The target was the enamine deaminase RidA from Actinomycetes.

Target sequence: MSTENGTSAGAGTGSGAKAPAGAGSGAGTGVGRNARTDAGSGEDGAAAGPRGGATAHLERINPPHLAPPTGFSHAVRATAGTMVFLAGQTALDGSGRIVGDGIVEQFERALTNLLEVAAAAGARPSDLAKLTVFAVDVADYRRRARDLGAVWKRLVGSDYPAMAVIGTTRLWDETALVEIEGIAVVR

Starting minibinder sequence: SNRTVHIFRFEFPLTFTNKKGKRKTVTVYIAMYVLKEDGDDDYDVDYNVDVESDDDDYDDDDEKIVLKLVDKIVDKLIKEIVKKLRQ

All structures and binding changes were predicted by modelling each variant's interface, rather than measured.

The first design, Asp42Asn, left predicted affinity essentially unchanged. In a binder loop, Asp42 had formed a salt bridge with target Arg36 while lying near the like-charged target Asp38. Asparagine kept the hydrogen bond to the target's Ala39 backbone but removed both the attraction and the repulsion, which may have cancelled out. The starting sequence remained the baseline.

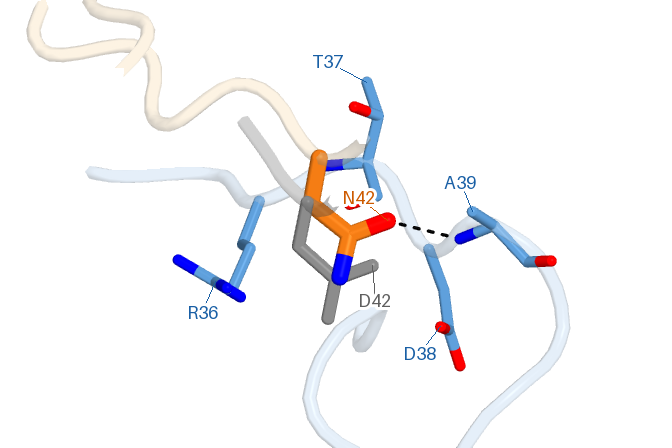
Asp42Asn beside target Arg36, Thr37, Asp38 and Ala39, with the old side chain gray, the new one orange and target residues blue. Throughout, dashed lines are the polar contacts of just the one model drawn; the discussion ignores those that don't recur across predictions.

Pairing Asp42Val with Arg86Gln had a neutral predicted effect. Valine touched only target Asp38, while glutamine, near the end of the binder's helix, lost arginine's hydrogen bond to that residue's backbone. These polar contacts appeared dispensable, although new bonds from binder Asp44 to target Asn34 and Arg124 may have compensated.

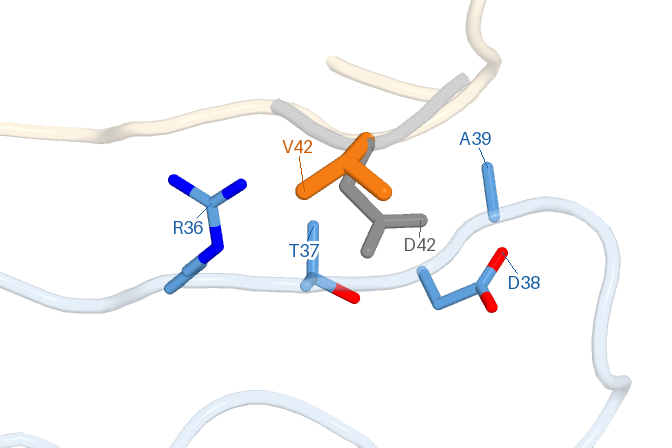
Asp42Val with target residues Arg36 to Ala39.

Lys79Pro made no appreciable difference to predicted affinity. Both side chains rested against target Asp44 from the binder's helix. Proline usually strains a helix, but any such cost was not evident at the modelled interface.

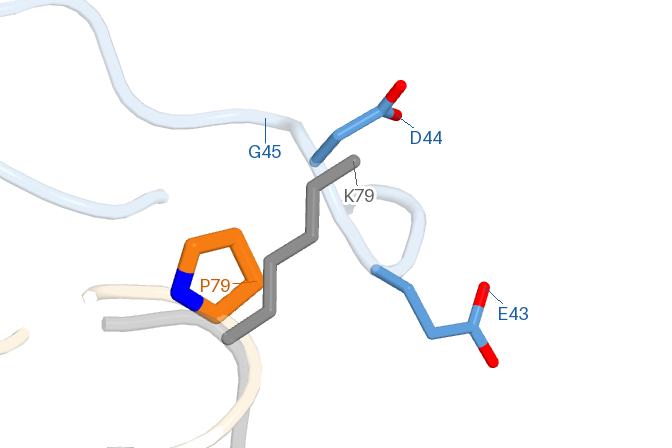
Lys79Pro near target Glu43, Asp44 and Gly45.

With Val45Trp, predicted affinity decreased. Valine, in the binder's third strand, had lain against target Ala35 and paired with it through a backbone hydrogen bond. Tryptophan instead contacted target Ala48, and the binder shifted, losing loop contacts with target Arg36. The large indole probably did not fit the original strand pairing, and the replacement was discarded.

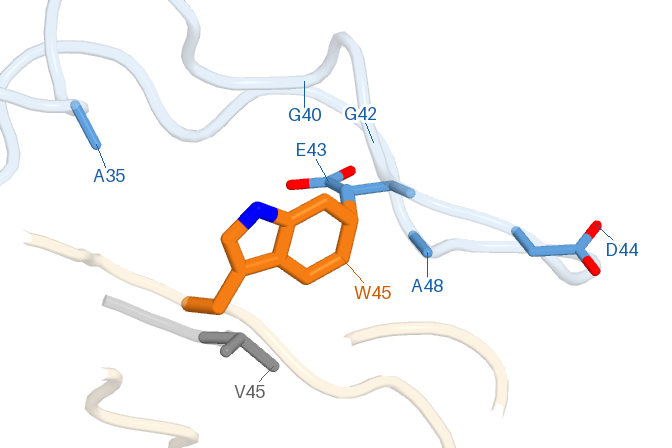
Val45Trp with target residues including Ala35, Asp44 and Ala48.

The predicted effect of Val5Ala together with Arg86Lys was strongly negative. In the baseline, Val5 on the binder's first strand had covered target Ala119 and Gly122, and binder Arg86 had contacted target Asp38 and Ala39. The variant could not be placed reliably on the target, so its contacts were unknown. Lost nonpolar packing at position 5 was a plausible cause, but neither replacement was tested alone.

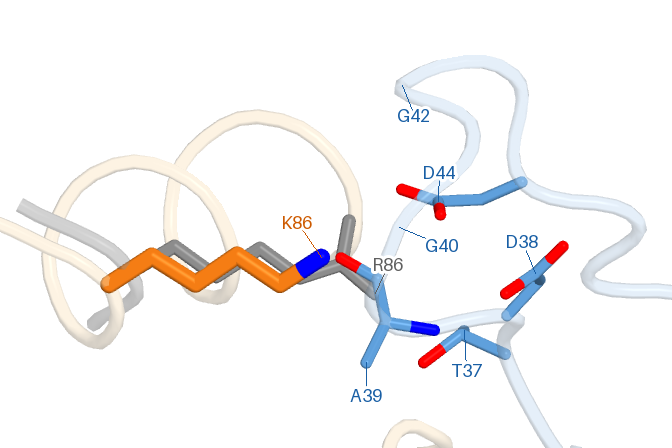
Arg86Lys laid onto the earlier design's pose, near target Thr37, Asp38 and Ala39.

Predicted affinity held steady with Arg86Ser. Serine still touched target Ala39 but gave up the hydrogen bond to the target's Asp38 backbone. Tolerance of both serine and glutamine here suggested that Val5Ala had been the more damaging part of the preceding design.

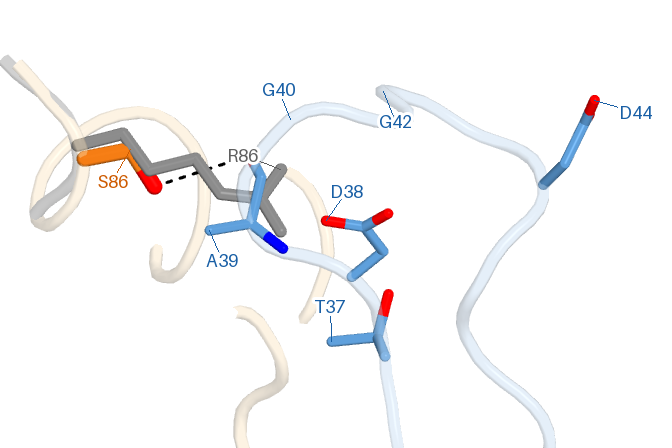
Arg86Ser near target Thr37, Asp38 and Ala39.

Asp50Tyr increased predicted affinity. Aspartate, in the binder's third strand, had made a salt bridge with target Arg154 and a hydrogen bond to the target's Thr29 backbone. Tyrosine lay against target Gly28 and Thr29 and also against Ala150, Lys153 and Arg154 of a target helix. An aromatic ring can cover the long aliphatic parts of lysine and arginine, and this broader packing probably outweighed the lost charge pair. This design became the baseline.

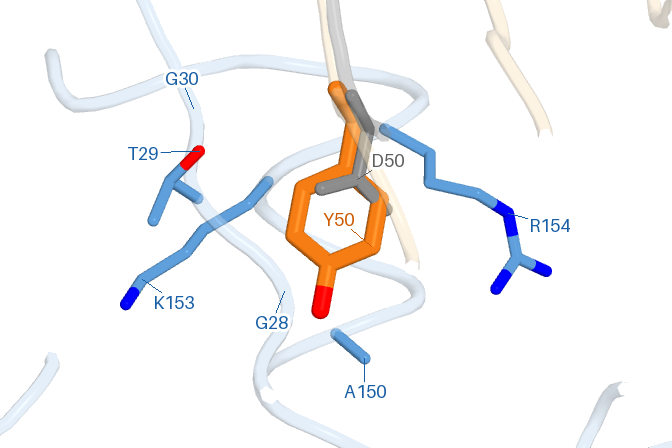
Asp50Tyr among target Gly28, Thr29, Ala150, Lys153 and Arg154.

On that baseline, the predicted effect of Asp46Gln was neutral. This third-strand position exchanged a salt bridge with target Arg124 for hydrogen bonds to the side chain and backbone of target Ser126, while staying against target Arg51 and Arg124. The trade appeared even, and aspartate was retained.

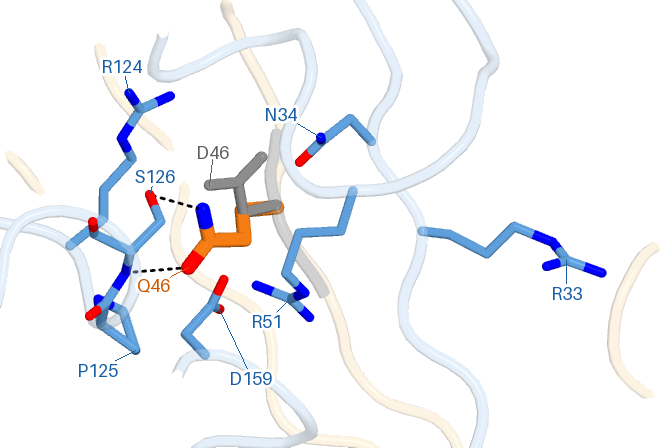
Asp46Gln with target Asn34, Arg51, Arg124 and Ser126.

Combining His6Lys and Asp60Lys left predicted affinity about the same. Neither position, in the binder's first strand and helix respectively, made a persistent target contact before or after, so the added positive charges presumably found no partner.

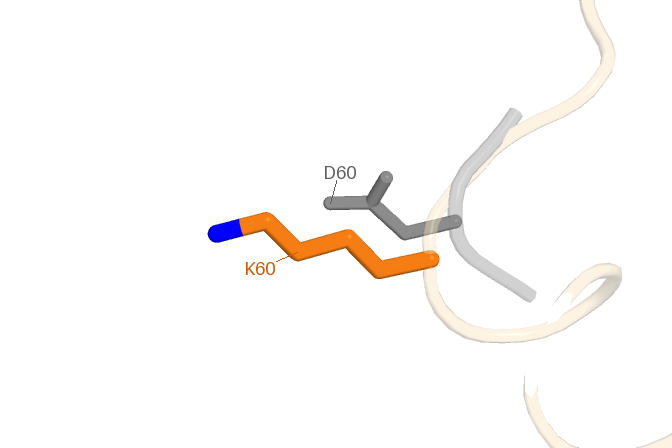
Asp60Lys, with no target residue close enough to be drawn.

A design carrying Asp40Leu and Asp54Phe roughly matched the baseline in predicted affinity. Both positions lay in binder loops. Leucine forfeited a salt bridge with target Arg36, whereas phenylalanine turned a glancing contact with target Gly26 into packing against target Ser25 and Gly26. The loss and gain may have balanced, or both may have mattered little.

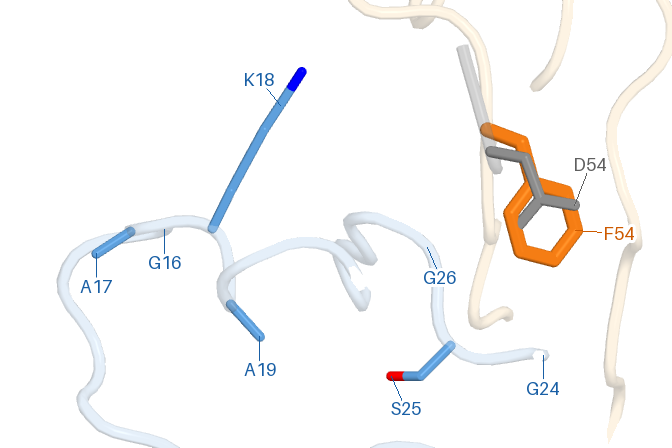
Asp54Phe near target Gly24, Ser25 and Gly26.

Glu52Trp with Asp54Tyr produced no clear predicted effect. Glutamate in the binder's third strand had only grazed target Ala27 and Gly28, whereas tryptophan covered both, along with target Gly22, Ala23 and Gly26. Tyrosine merely brushed target Ser25 and Gly26. This glycine-rich stretch was probably too flexible to reward extra aromatic surface.

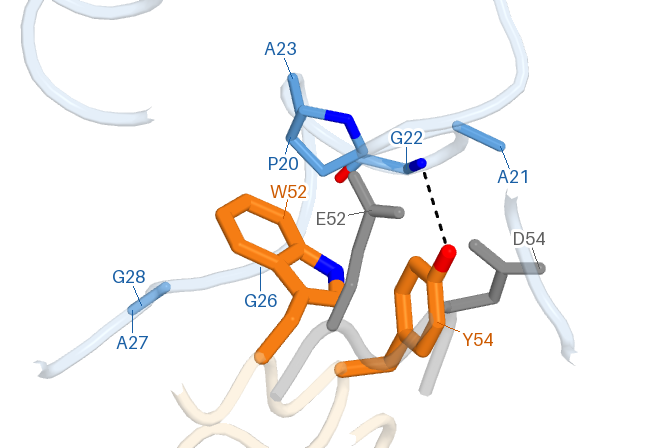
Glu52Trp and Asp54Tyr with target Gly22, Ala23, Gly26, Ala27 and Gly28.

After Glu52Ala, predicted affinity was effectively unaltered. Alanine kept the same faint contact with target Ala27 and Gly28, suggesting that neither size nor charge mattered much at this position.

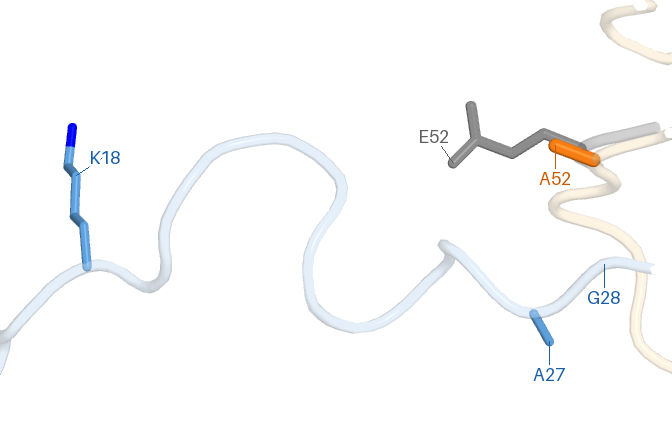
Glu52Ala near target Lys18, Ala27 and Gly28.

The binder replacement Asp44Glu was neutral in its predicted effect. The longer third-strand acid preserved the hydrogen bond to target Asn34 and the salt bridge with target Arg124. Added packing against that asparagine brought no evident benefit.

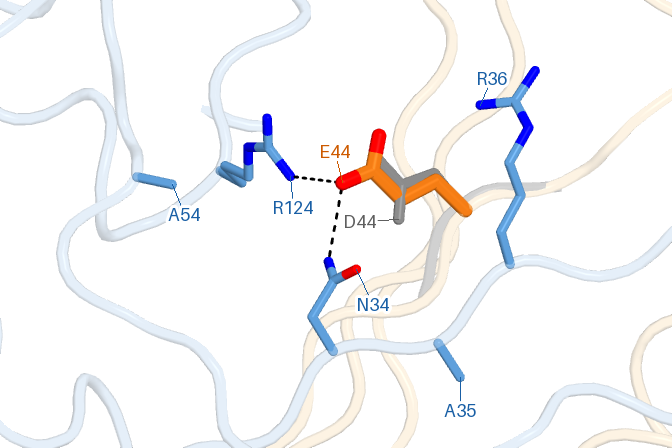
Binder Asp44Glu with target Asn34, Arg36 and Arg124.

Asp71Tyr neither raised nor lowered predicted affinity appreciably. On the binder's helix, a salt bridge with target Arg33 gave way to packing against the same arginine, and the two interactions seemed interchangeable. The baseline still carried only Asp50Tyr.

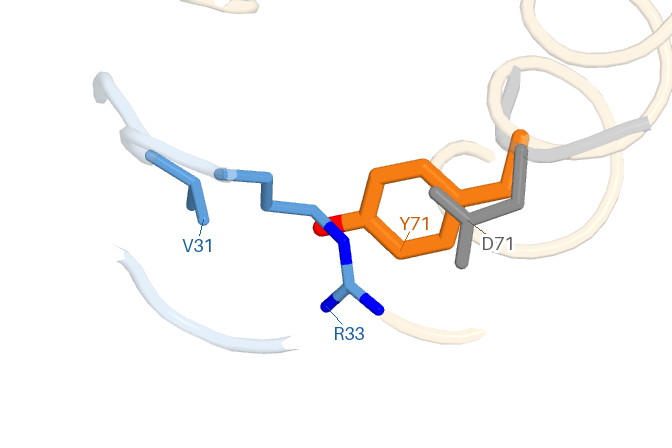
Asp71Tyr beside target Val31 and Arg33.

Leu35Ala and Tyr47Ala together had a negative predicted effect. Shortening Leu35, in the binder's second strand, removed its contact with target Arg124. In the third strand, Ala47 kept the backbone hydrogen bond with target Arg33 but lost tyrosine's packing against it, as well as a backbone hydrogen bond to target Arg51. Reduced contact with these arginines likely explained the decrease, though the two contributions could not be separated.

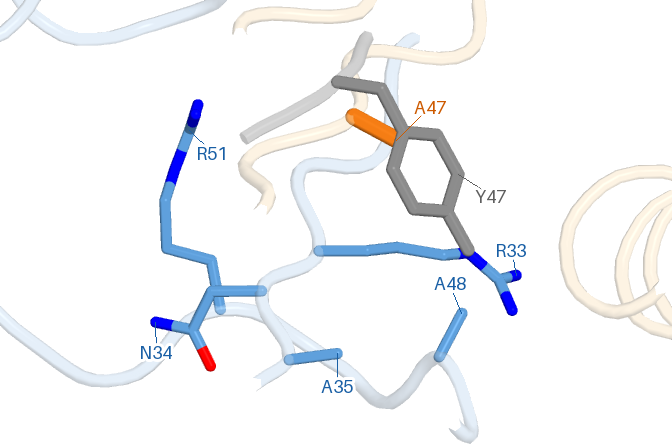
Tyr47Ala with target Arg33, Ala48 and Arg51.

When Asp42Asn was combined with Glu63Phe, predicted affinity increased. Glutamate on the binder's helix had touched and hydrogen-bonded to target Thr29. Phenylalanine lay against both Thr29 and Val31 of the target, whose methyl groups suit a nonpolar ring. Binder Asn42 kept contacts with target Thr37 and Ala39 without aspartate's charge interactions. Asp42Asn had been neutral in the starting sequence, which pointed toward phenylalanine as the source of the gain, although Glu63Phe was not tested alone. Both replacements entered the baseline.

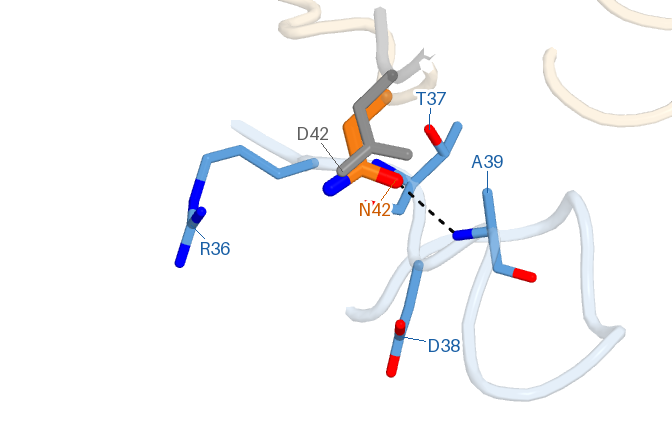
Asp42Asn with target Arg36, Thr37, Asp38 and Ala39.

Val5Gly with Tyr29Asn decreased predicted affinity. Glycine made a backbone hydrogen bond with target Ala119 but lost valine's packing against target Ala119, Gly122 and Arg124. Along the same strand, binder Ile7 lost contact with target Ala119, and binder Arg9 switched its salt bridge from target Glu116 to Glu108. Position 29, in the binder's second strand, touched target Arg154 with either side chain. The contacts therefore suggested a loosened first strand, and the design was set aside.

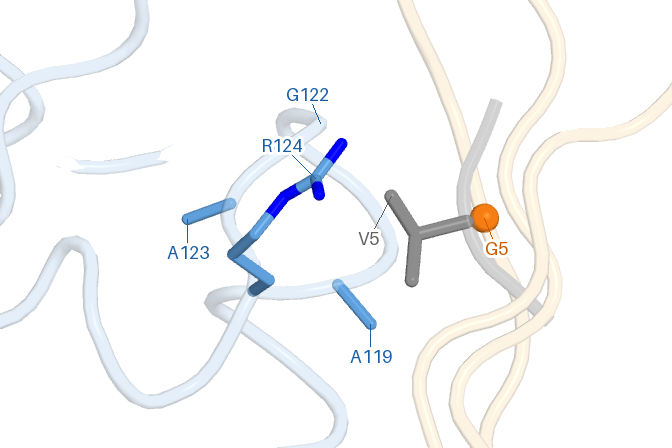
Val5Gly against target Ala119, Gly122, Ala123 and Arg124.

Tyr29Asn with Asp59Asn left predicted affinity near the baseline. Binder Asn29 still reached target Arg154, and loop position 59 had no lasting target contact in either form. This tolerance implicated Val5Gly in the preceding decrease.

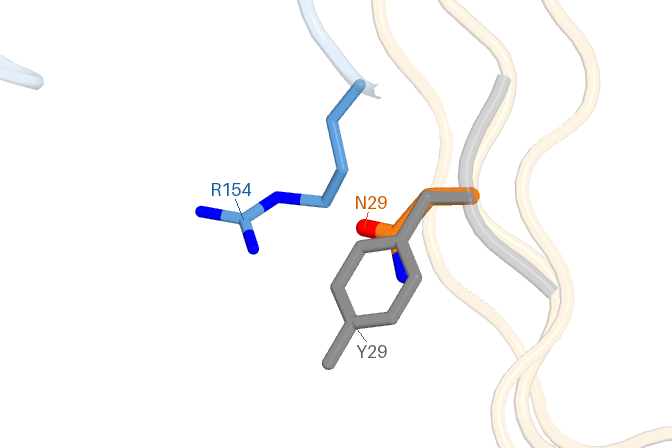
Tyr29Asn beside target Arg154.

The best design overall carried Asp42Asn, Asp50Tyr and Glu63Phe. Its interface was modelled with confidence, and its predicted affinity was far above that of the starting minibinder.

Final sequence: SNRTVHIFRFEFPLTFTNKKGKRKTVTVYIAMYVLKEDGDDNYDVDYNVYVESDDDDYDDDDFKIVLKLVDKIVDKLIKEIVKKLRQ

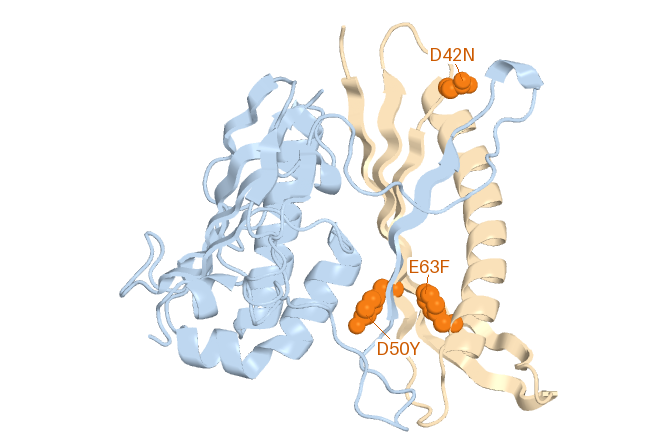
The whole final complex, with the target pale blue, the binder pale orange and the side chains that differ from the start as orange spheres.

Taken together, the predictions favored a binder whose third strand and preceding loop paired with the target backbone from Thr29 to Thr37, through binder Tyr43, Val45, Tyr47, Val49 and Val51. Beside this pairing, they favored an aromatic residue at binder position 50, spanning target Thr29 and the helix bearing target Lys153 and Arg154, and probably another at position 63, over target Thr29 and Val31. A compact nonpolar side chain such as valine appeared important at binder position 5, against target Ala119 and Gly122. Polar side chains suited binder positions 44 and 46 near target Arg124, with either acid accepted at the former and aspartate or glutamine at the latter.

The predictions disfavored tryptophan at binder position 45, designs that shortened Val5, and trimming Leu35 and Tyr47 together. They were largely indifferent to the replacements at binder positions 52 and 54, where extra aromatic contact with the target's glycine-rich stretch alone offered no predicted gain.